A nanobody against a bacterial UPF0033 domain-containing protein

The starting nanobody lay along an exposed strand of its target, a bacterial UPF0033 domain-containing protein, and reached across to a neighbouring helix. All structures and effects described here came from computer prediction, and none was measured.

Target: MVNLIVDAKGLACPLPIVKAKKGIDSLEAGQIMEVLTTDKGSMKDFQAWVHQTKHELIEAKEDQGVFTFTVKKRS

Starting nanobody: QVQLVESGGALVQPGGSLRLSCAASGFTVRSYLMRWYRQAPGKEREWVAGMFGSDGYTSYEDSVKGRFTISRDDARNTVYLQMNSLKPEDTAVYYCNVLRRGDYWGQGTQVTVSS

Modelled complex:
Amino acid sequence: MVNLIVDAKGLACPLPIVKAKKGIDSLEAGQIMEVLTTDKGSMKDFQAWVHQTKHELIEAKEDQGVFTFTVKKRS
Amino acid sequence: QVQLVESGGALVQPGGSLRLSCAASGFTVRSYLMRWYRQAPGKEREWVAGMFGSDGYTSYEDSVKGRFTISRDDARNTVYLQMNSLKPEDTAVYYCNVLRRGDYWGQGTQVTVSS
Repeated sequence: MVNLIVDAKGLACPLPIVKAKKGIDSLEAGQIMEVLTTDKGSMKDFQAWVHQTKHELIEAKEDQGVFTFTVKKRS
Repeated sequence: QVQLVESGGALVQPGGSLRLSCAASGFTVRSYLMRWYRQAPGKEREWVAGMFGSDGYTSYEDSVKGRFTISRDDARNTVYLQMNSLKPEDTAVYYCNVLRRGDYWGQGTQVTVSS
């Protein structure tokens, strides 16, 4: 169940990560955020960001140039 | 229903080469982050390589860069790991992984590098 959708399509690095951080800060532990991006740099950036923050990446997919990262807040 | 089946693990000598396969069903490998992990005896499972998106963006753990190559065959819905210049430190069970509504893992395939 997705608790928040963050639309970062059309934005370039570092803006998708900035929006994702703001979004996840509004969530409680265990809640799920879905982030939509189009910048190819986000593929590496989101994996690194989730690792550094200790949140959980539970889905990473691409459809027609739109990347979707589903992140579960751990703390 | 998501299934991942690894194959190709073997006993090889140091300096040898091996290609692992991961046959996927229940989803399209082109559309998801596909990863290879490995787990040596007594160690935690560690990330080895990943491939993501229609453009096939690839990334590698530092100790395998230049030796291992991840690739895929979209028509066969299969991901590969070509392993060259193998070292005893590469000995592990190798697992294929997809992040699709959670982690899905194959059963693993044993690679042993020993003289």

Numbering is sequential along each chain, with no antibody scheme applied. Binder S31, L33 and G102 made backbone hydrogen bonds to target E62, A60 and I58, respectively. Binder F52 and Y57 lay against the helix at target M43, and binder D55 formed a salt bridge with target K40.

1. The mutations were F to Y at position 52, in CDR2, and R to K at position 101, in CDR3. F52 had rested on target M43, A60, K61 and F69, and R101 had a backbone-mediated hydrogen bond to target E59. The calculation strongly disfavored the mutant, and no reliable pose emerged. Burying a hydroxyl in that largely nonpolar patch may have been costly, though K101 could also have contributed.

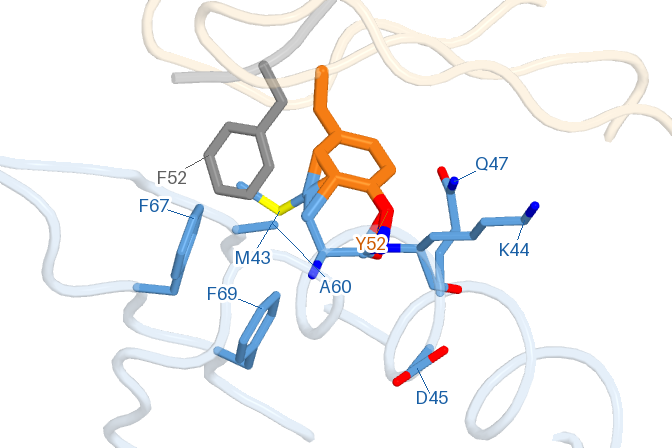
F to Y at position 52 near target M43, A60 and F69, with the old side chain gray, the new one orange and target residues blue. Throughout, dashed lines are the polar contacts of just the one model drawn; the text counts only contacts that most of the models share.

2. Next came F to I at position 52, on the same patch, and D to E at position 103, which had no stable contact. This mutant outperformed the start in silico and became the parent sequence. I52 touched target F67 in place of F69, while E103 stayed clear. Binder L33 reached target M43, binder R35 hydrogen-bonded to target Q47, and binder L99 gained a backbone bond to target A60. The smaller isoleucine perhaps let the chains settle closer.

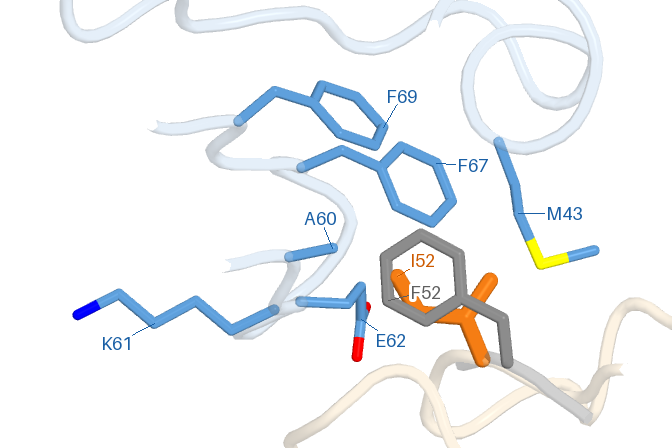
F to I at position 52 among target M43, A60, K61 and F67.

3. S to T at position 31, whose backbone bonded to target E62, was paired with E to D at position 103, off the interface. The predicted effect was neutral, and the parent sequence was retained. T31 kept the backbone bond. That the reversion showed no evident cost suggested I52 had supplied the previous gain.

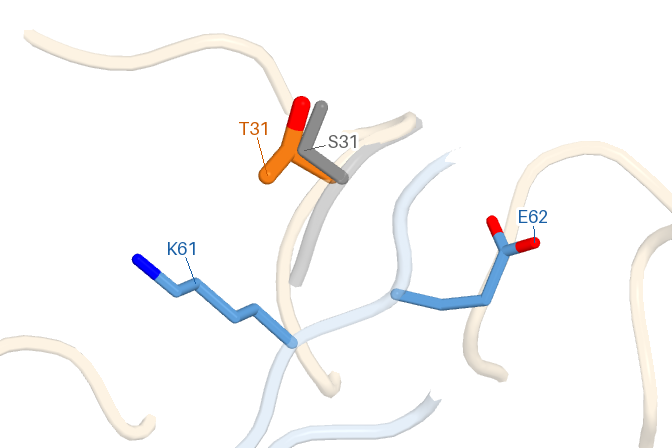
S to T at position 31 beside target K61 and E62.

4. S to V at position 31 came with S to T at position 54. Both serines had hydrogen-bonded to target E62. The calculation strongly favored this mutant, which became the parent sequence. V31 kept its backbone bond and added packing on target K61 and D63. T54 paired backbones with target E62 and hydrogen-bonded to target D63 and the Q64 backbone. Both new residues are β-branched, which may have suited pairing along a strand, but their contributions were not separated.

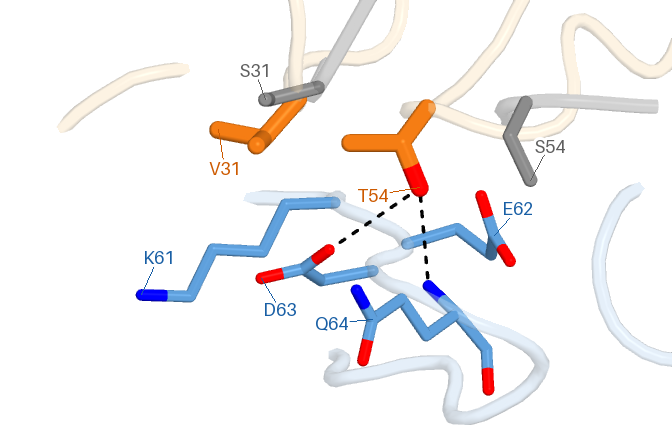
S to V at position 31 and S to T at position 54, along target K61 to Q64.

5. The mutations were G to H at position 53, which had grazed target E62, and Y to V at position 57, which had covered target K40, E62 and F67. The mutant underperformed badly in silico. H53 hydrogen-bonded to target E62, and V57 exchanged that residue for target M43. However, binder V31 lost its packing and binder I52 left target A60, suggesting that bulk at 53 pushed the loops away.

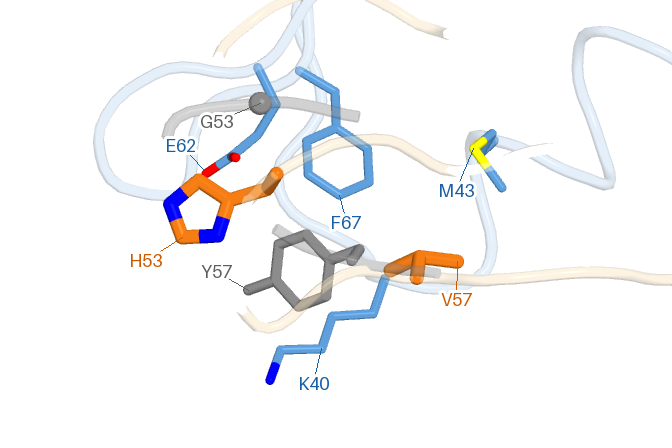
Y to V at position 57 and G to H at position 53, near target K40, M43, E62 and F67.

6. S to I at position 59 accompanied L to F at position 99. S59 had brushed target M43, while L99 had lain on target L57 and E59. The predicted effect was strongly negative. I59 contacted target M43 and K44, and F99 added target I58, but binder L33 lost target Q47. Extra bulk may have shifted the fit, though the contacts offered no clear explanation.

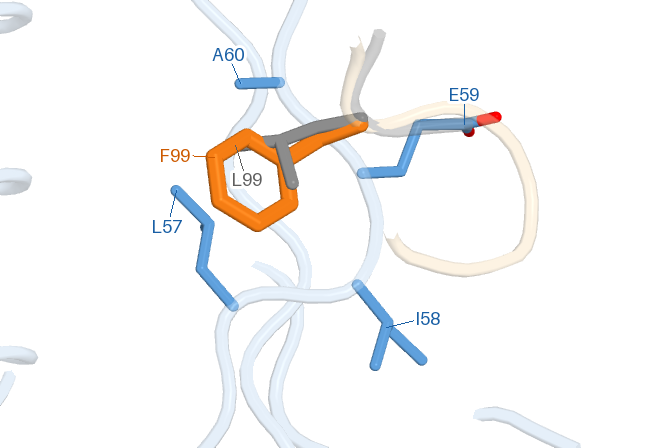
L to F at position 99 against target L57 to A60.

7. L to V at position 33 was combined with R to F at position 101. L33 had spanned target M43, Q47 and A60, and the R101 backbone had bonded to target I58 and E59. This pair was heavily disfavored by the calculation and gave no dependable pose. Valine may have been too short to bridge helix and strand, or phenylalanine may have disturbed CDR3.

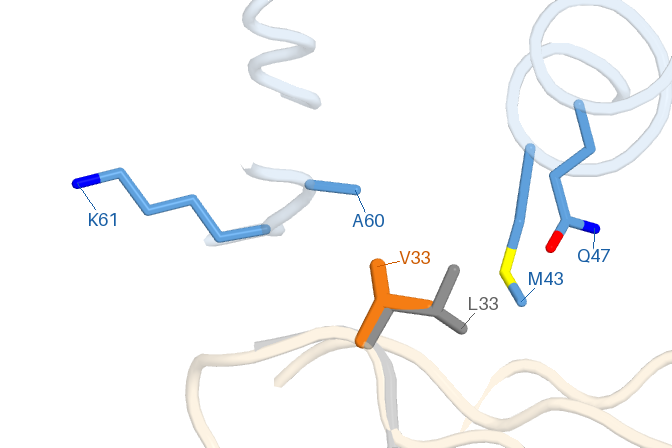
L to V at position 33 near target M43, Q47 and A60.

8. This mutant carried G to E at position 53 and D to S at position 55. Both old residues had touched target E62, with D55 also bonding to the target G65 backbone. In silico it fell far below the parent sequence. E53 found no lasting partner, S55 lacked the G65 bond, and binder I52 again left target A60. One acid near target E62 had been removed but another introduced, so repulsion or crowding were plausible causes.

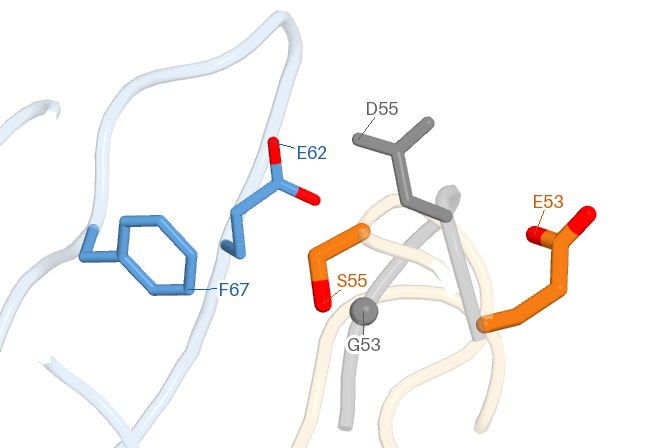
D to S at position 55 and G to E at position 53 near target E62 and F67, with the old binder laid onto the new pose.

9. L to Q at position 33, the bridge from helix to strand, came with T to P at position 54, which had bonded along target E62 to Q64. The effect was predicted to be large and negative. Q33 lost target Q47, P54 made only glancing contact, and binder V31 lost its backbone bond. Proline has neither a backbone NH nor a hydroxyl, which probably helped unravel this end of the interface.

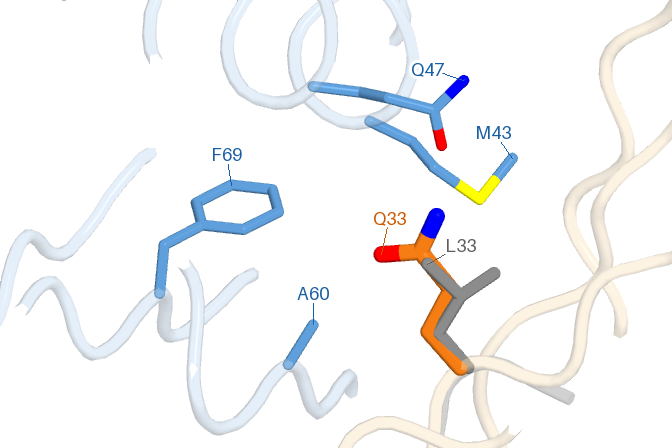
L to Q at position 33 among target M43, Q47, A60 and F69.

10. The mutations were L to F at position 33, on target M43, Q47 and A60, and G to T at position 53, beside target E62. The calculation strongly disfavored them and could not place the binder reliably. Both added volume near the strand, so either might have obstructed backbone pairing.

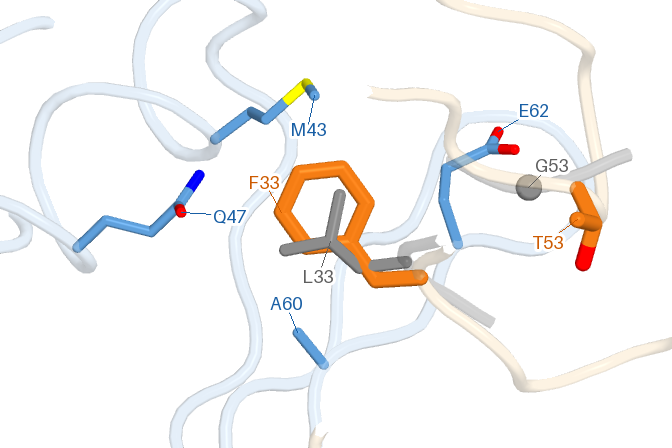
L to F at position 33 and G to T at position 53 near target M43, Q47, A60 and E62, with the mutant laid onto the earlier pose.

11. Y to L at position 57 was tested with L to H at position 99. The tyrosine had touched target K40, E62 and F67, and the leucine target L57, E59 and A60. The mutant underperformed in silico. The new leucine no longer reached target E62, while H99 added a bond to the target L57 backbone. Binder L33, I52 and T54 each lost a contact, which may have outweighed that gain.

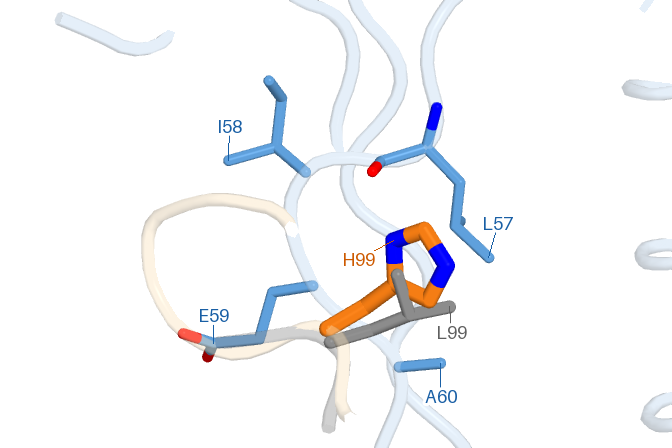
L to H at position 99 beside target L57 to A60.

12. I to R at position 52 was joined by G to S at position 102. I52 had nestled among target M43, A60, K61, E62 and F67, and G102 had paired backbones with target I58. The predicted effect was sharply negative, with no trustworthy pose. A long, charged side chain probably fitted poorly against methionine and phenylalanine, although serine might also have strained CDR3.

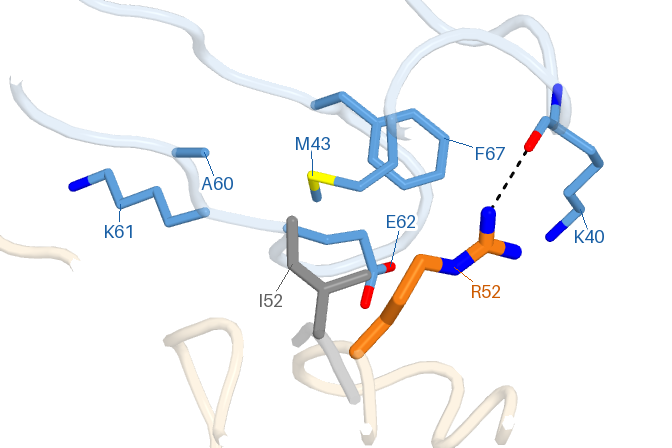
I to R at position 52 near target M43, A60, K61 and F67.

13. The mutations were R to S at position 35, which had hydrogen-bonded to target Q47, and G to A at position 56, which had no stable contact. The calculation favored the mutant, making it the parent sequence. S35 only skimmed target Q47, A56 stayed off the target, and binder S59 gained packing on target K44. The contacts explained little, but removing arginine may have relieved crowding, or alanine may have steadied CDR2.

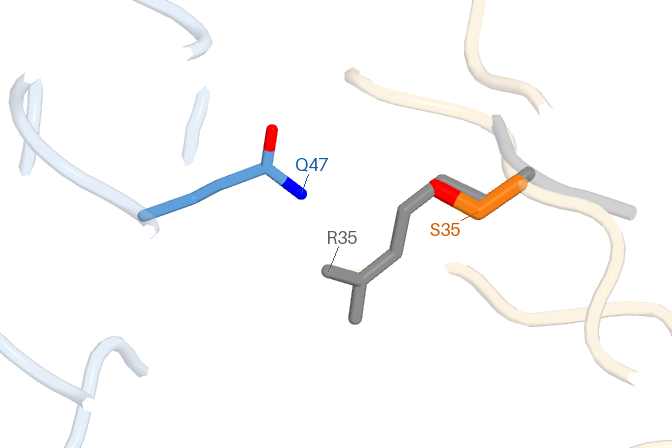
R to S at position 35 opposite target Q47.

14. T to S at position 54 came with Y to W at position 57. T54 had bonded along target E62 to Q64, and Y57 had covered target K40, E62 and F67. The mutant greatly underperformed in silico. S54 kept only a bond to target E62, and W57 moved to target M43 and Q47. Both mutations seemed to loosen the hold of CDR2 on the strand's end.

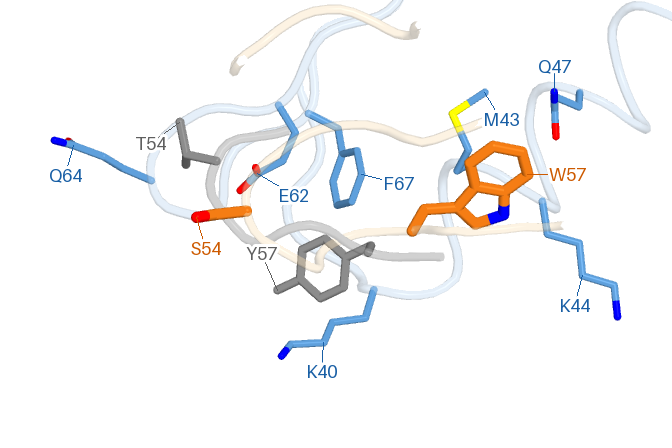
Y to W at position 57 and T to S at position 54, with target M43, Q47, E62, Q64 and F67.

15. I to V at position 52, in the patch around target M43 and F67, was paired with G to L at position 53, next to target E62. The calculation strongly disfavored this mutant and yielded no credible pose. Valine may have underfilled the patch, but every mutant replacing G53 had fared badly, making leucine the likelier cause.

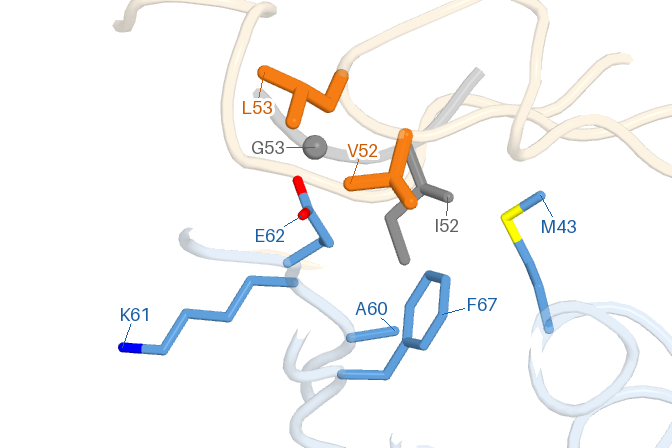
I to V at position 52 and G to L at position 53, near target M43, A60, E62 and F67.

16. D to E at position 55 accompanied L to V at position 99. D55 had contacted target E62 and the G65 backbone, and L99 target L57, E59 and A60. The predicted effect was negative. V99 added packing on target I58, but E55 lost the G65 bond while staying near the like-charged target E62, and binder T54 lost its bond to target D63. The longer acid may have fitted this turn less well.

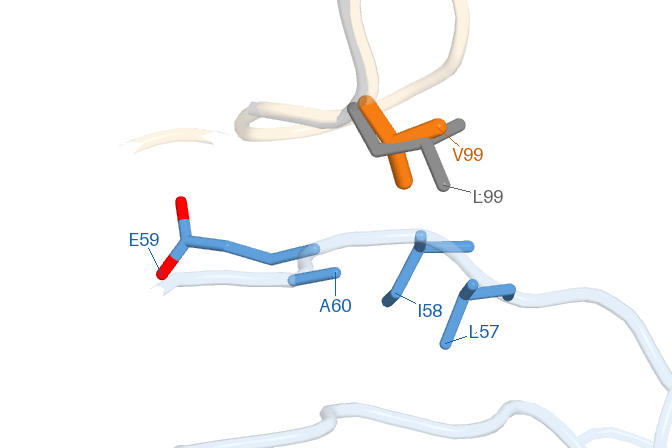
L to V at position 99 along target L57 to A60.

The best design was mutant 13, which carried V31, S35, I52, T54, A56 and E103. It far outperformed the start in silico, and its interface was predicted with confidence.

Final nanobody: QVQLVESGGALVQPGGSLRLSCAASGFTVRVYLMSWYRQAPGKEREWVAGMIGTDAYTSYEDSVKGRFTISRDDARNTVYLQMNSLKPEDTAVYYCNVLRRGEYWGQGTQVTVSS

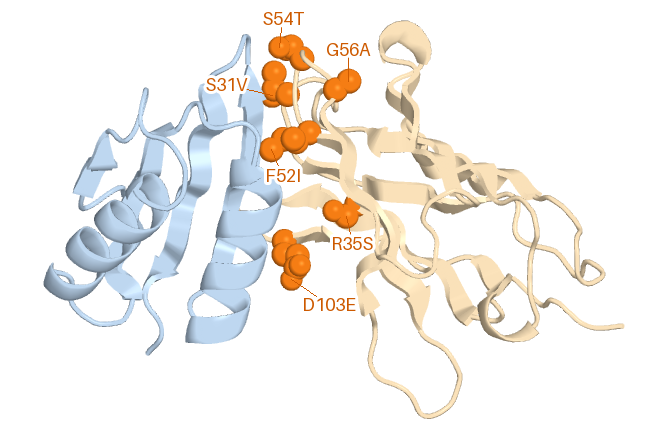
The final complex, with the target pale blue, the binder pale orange and side chains differing from the start as orange spheres.

For this target, the predictions favored backbone pairing along the exposed strand: binder R101 and G102 with target I58, L33 and L99 with target A60, and V31 and T54 with target E62. They favored medium-sized aliphatic side chains on the binder, with I52 against target M43 and F67, L33 between helix and strand, and L99 over target L57 and E59. At the strand's end, the preferred binder combination was V31 for packing, T54 and D55 for hydrogen bonds, and Y57 over target K40 and F67. Small residues at binder 35 and 56 were favored together.

Mutations came in pairs, so individual preferences remained inferences. The calculations argued against any tested side chain at binder 53, proline at 54, tyrosine or arginine at 52, and replacing L33, Y57 or L99. New contacts seldom helped the prediction when they came at the expense of the fit along the strand.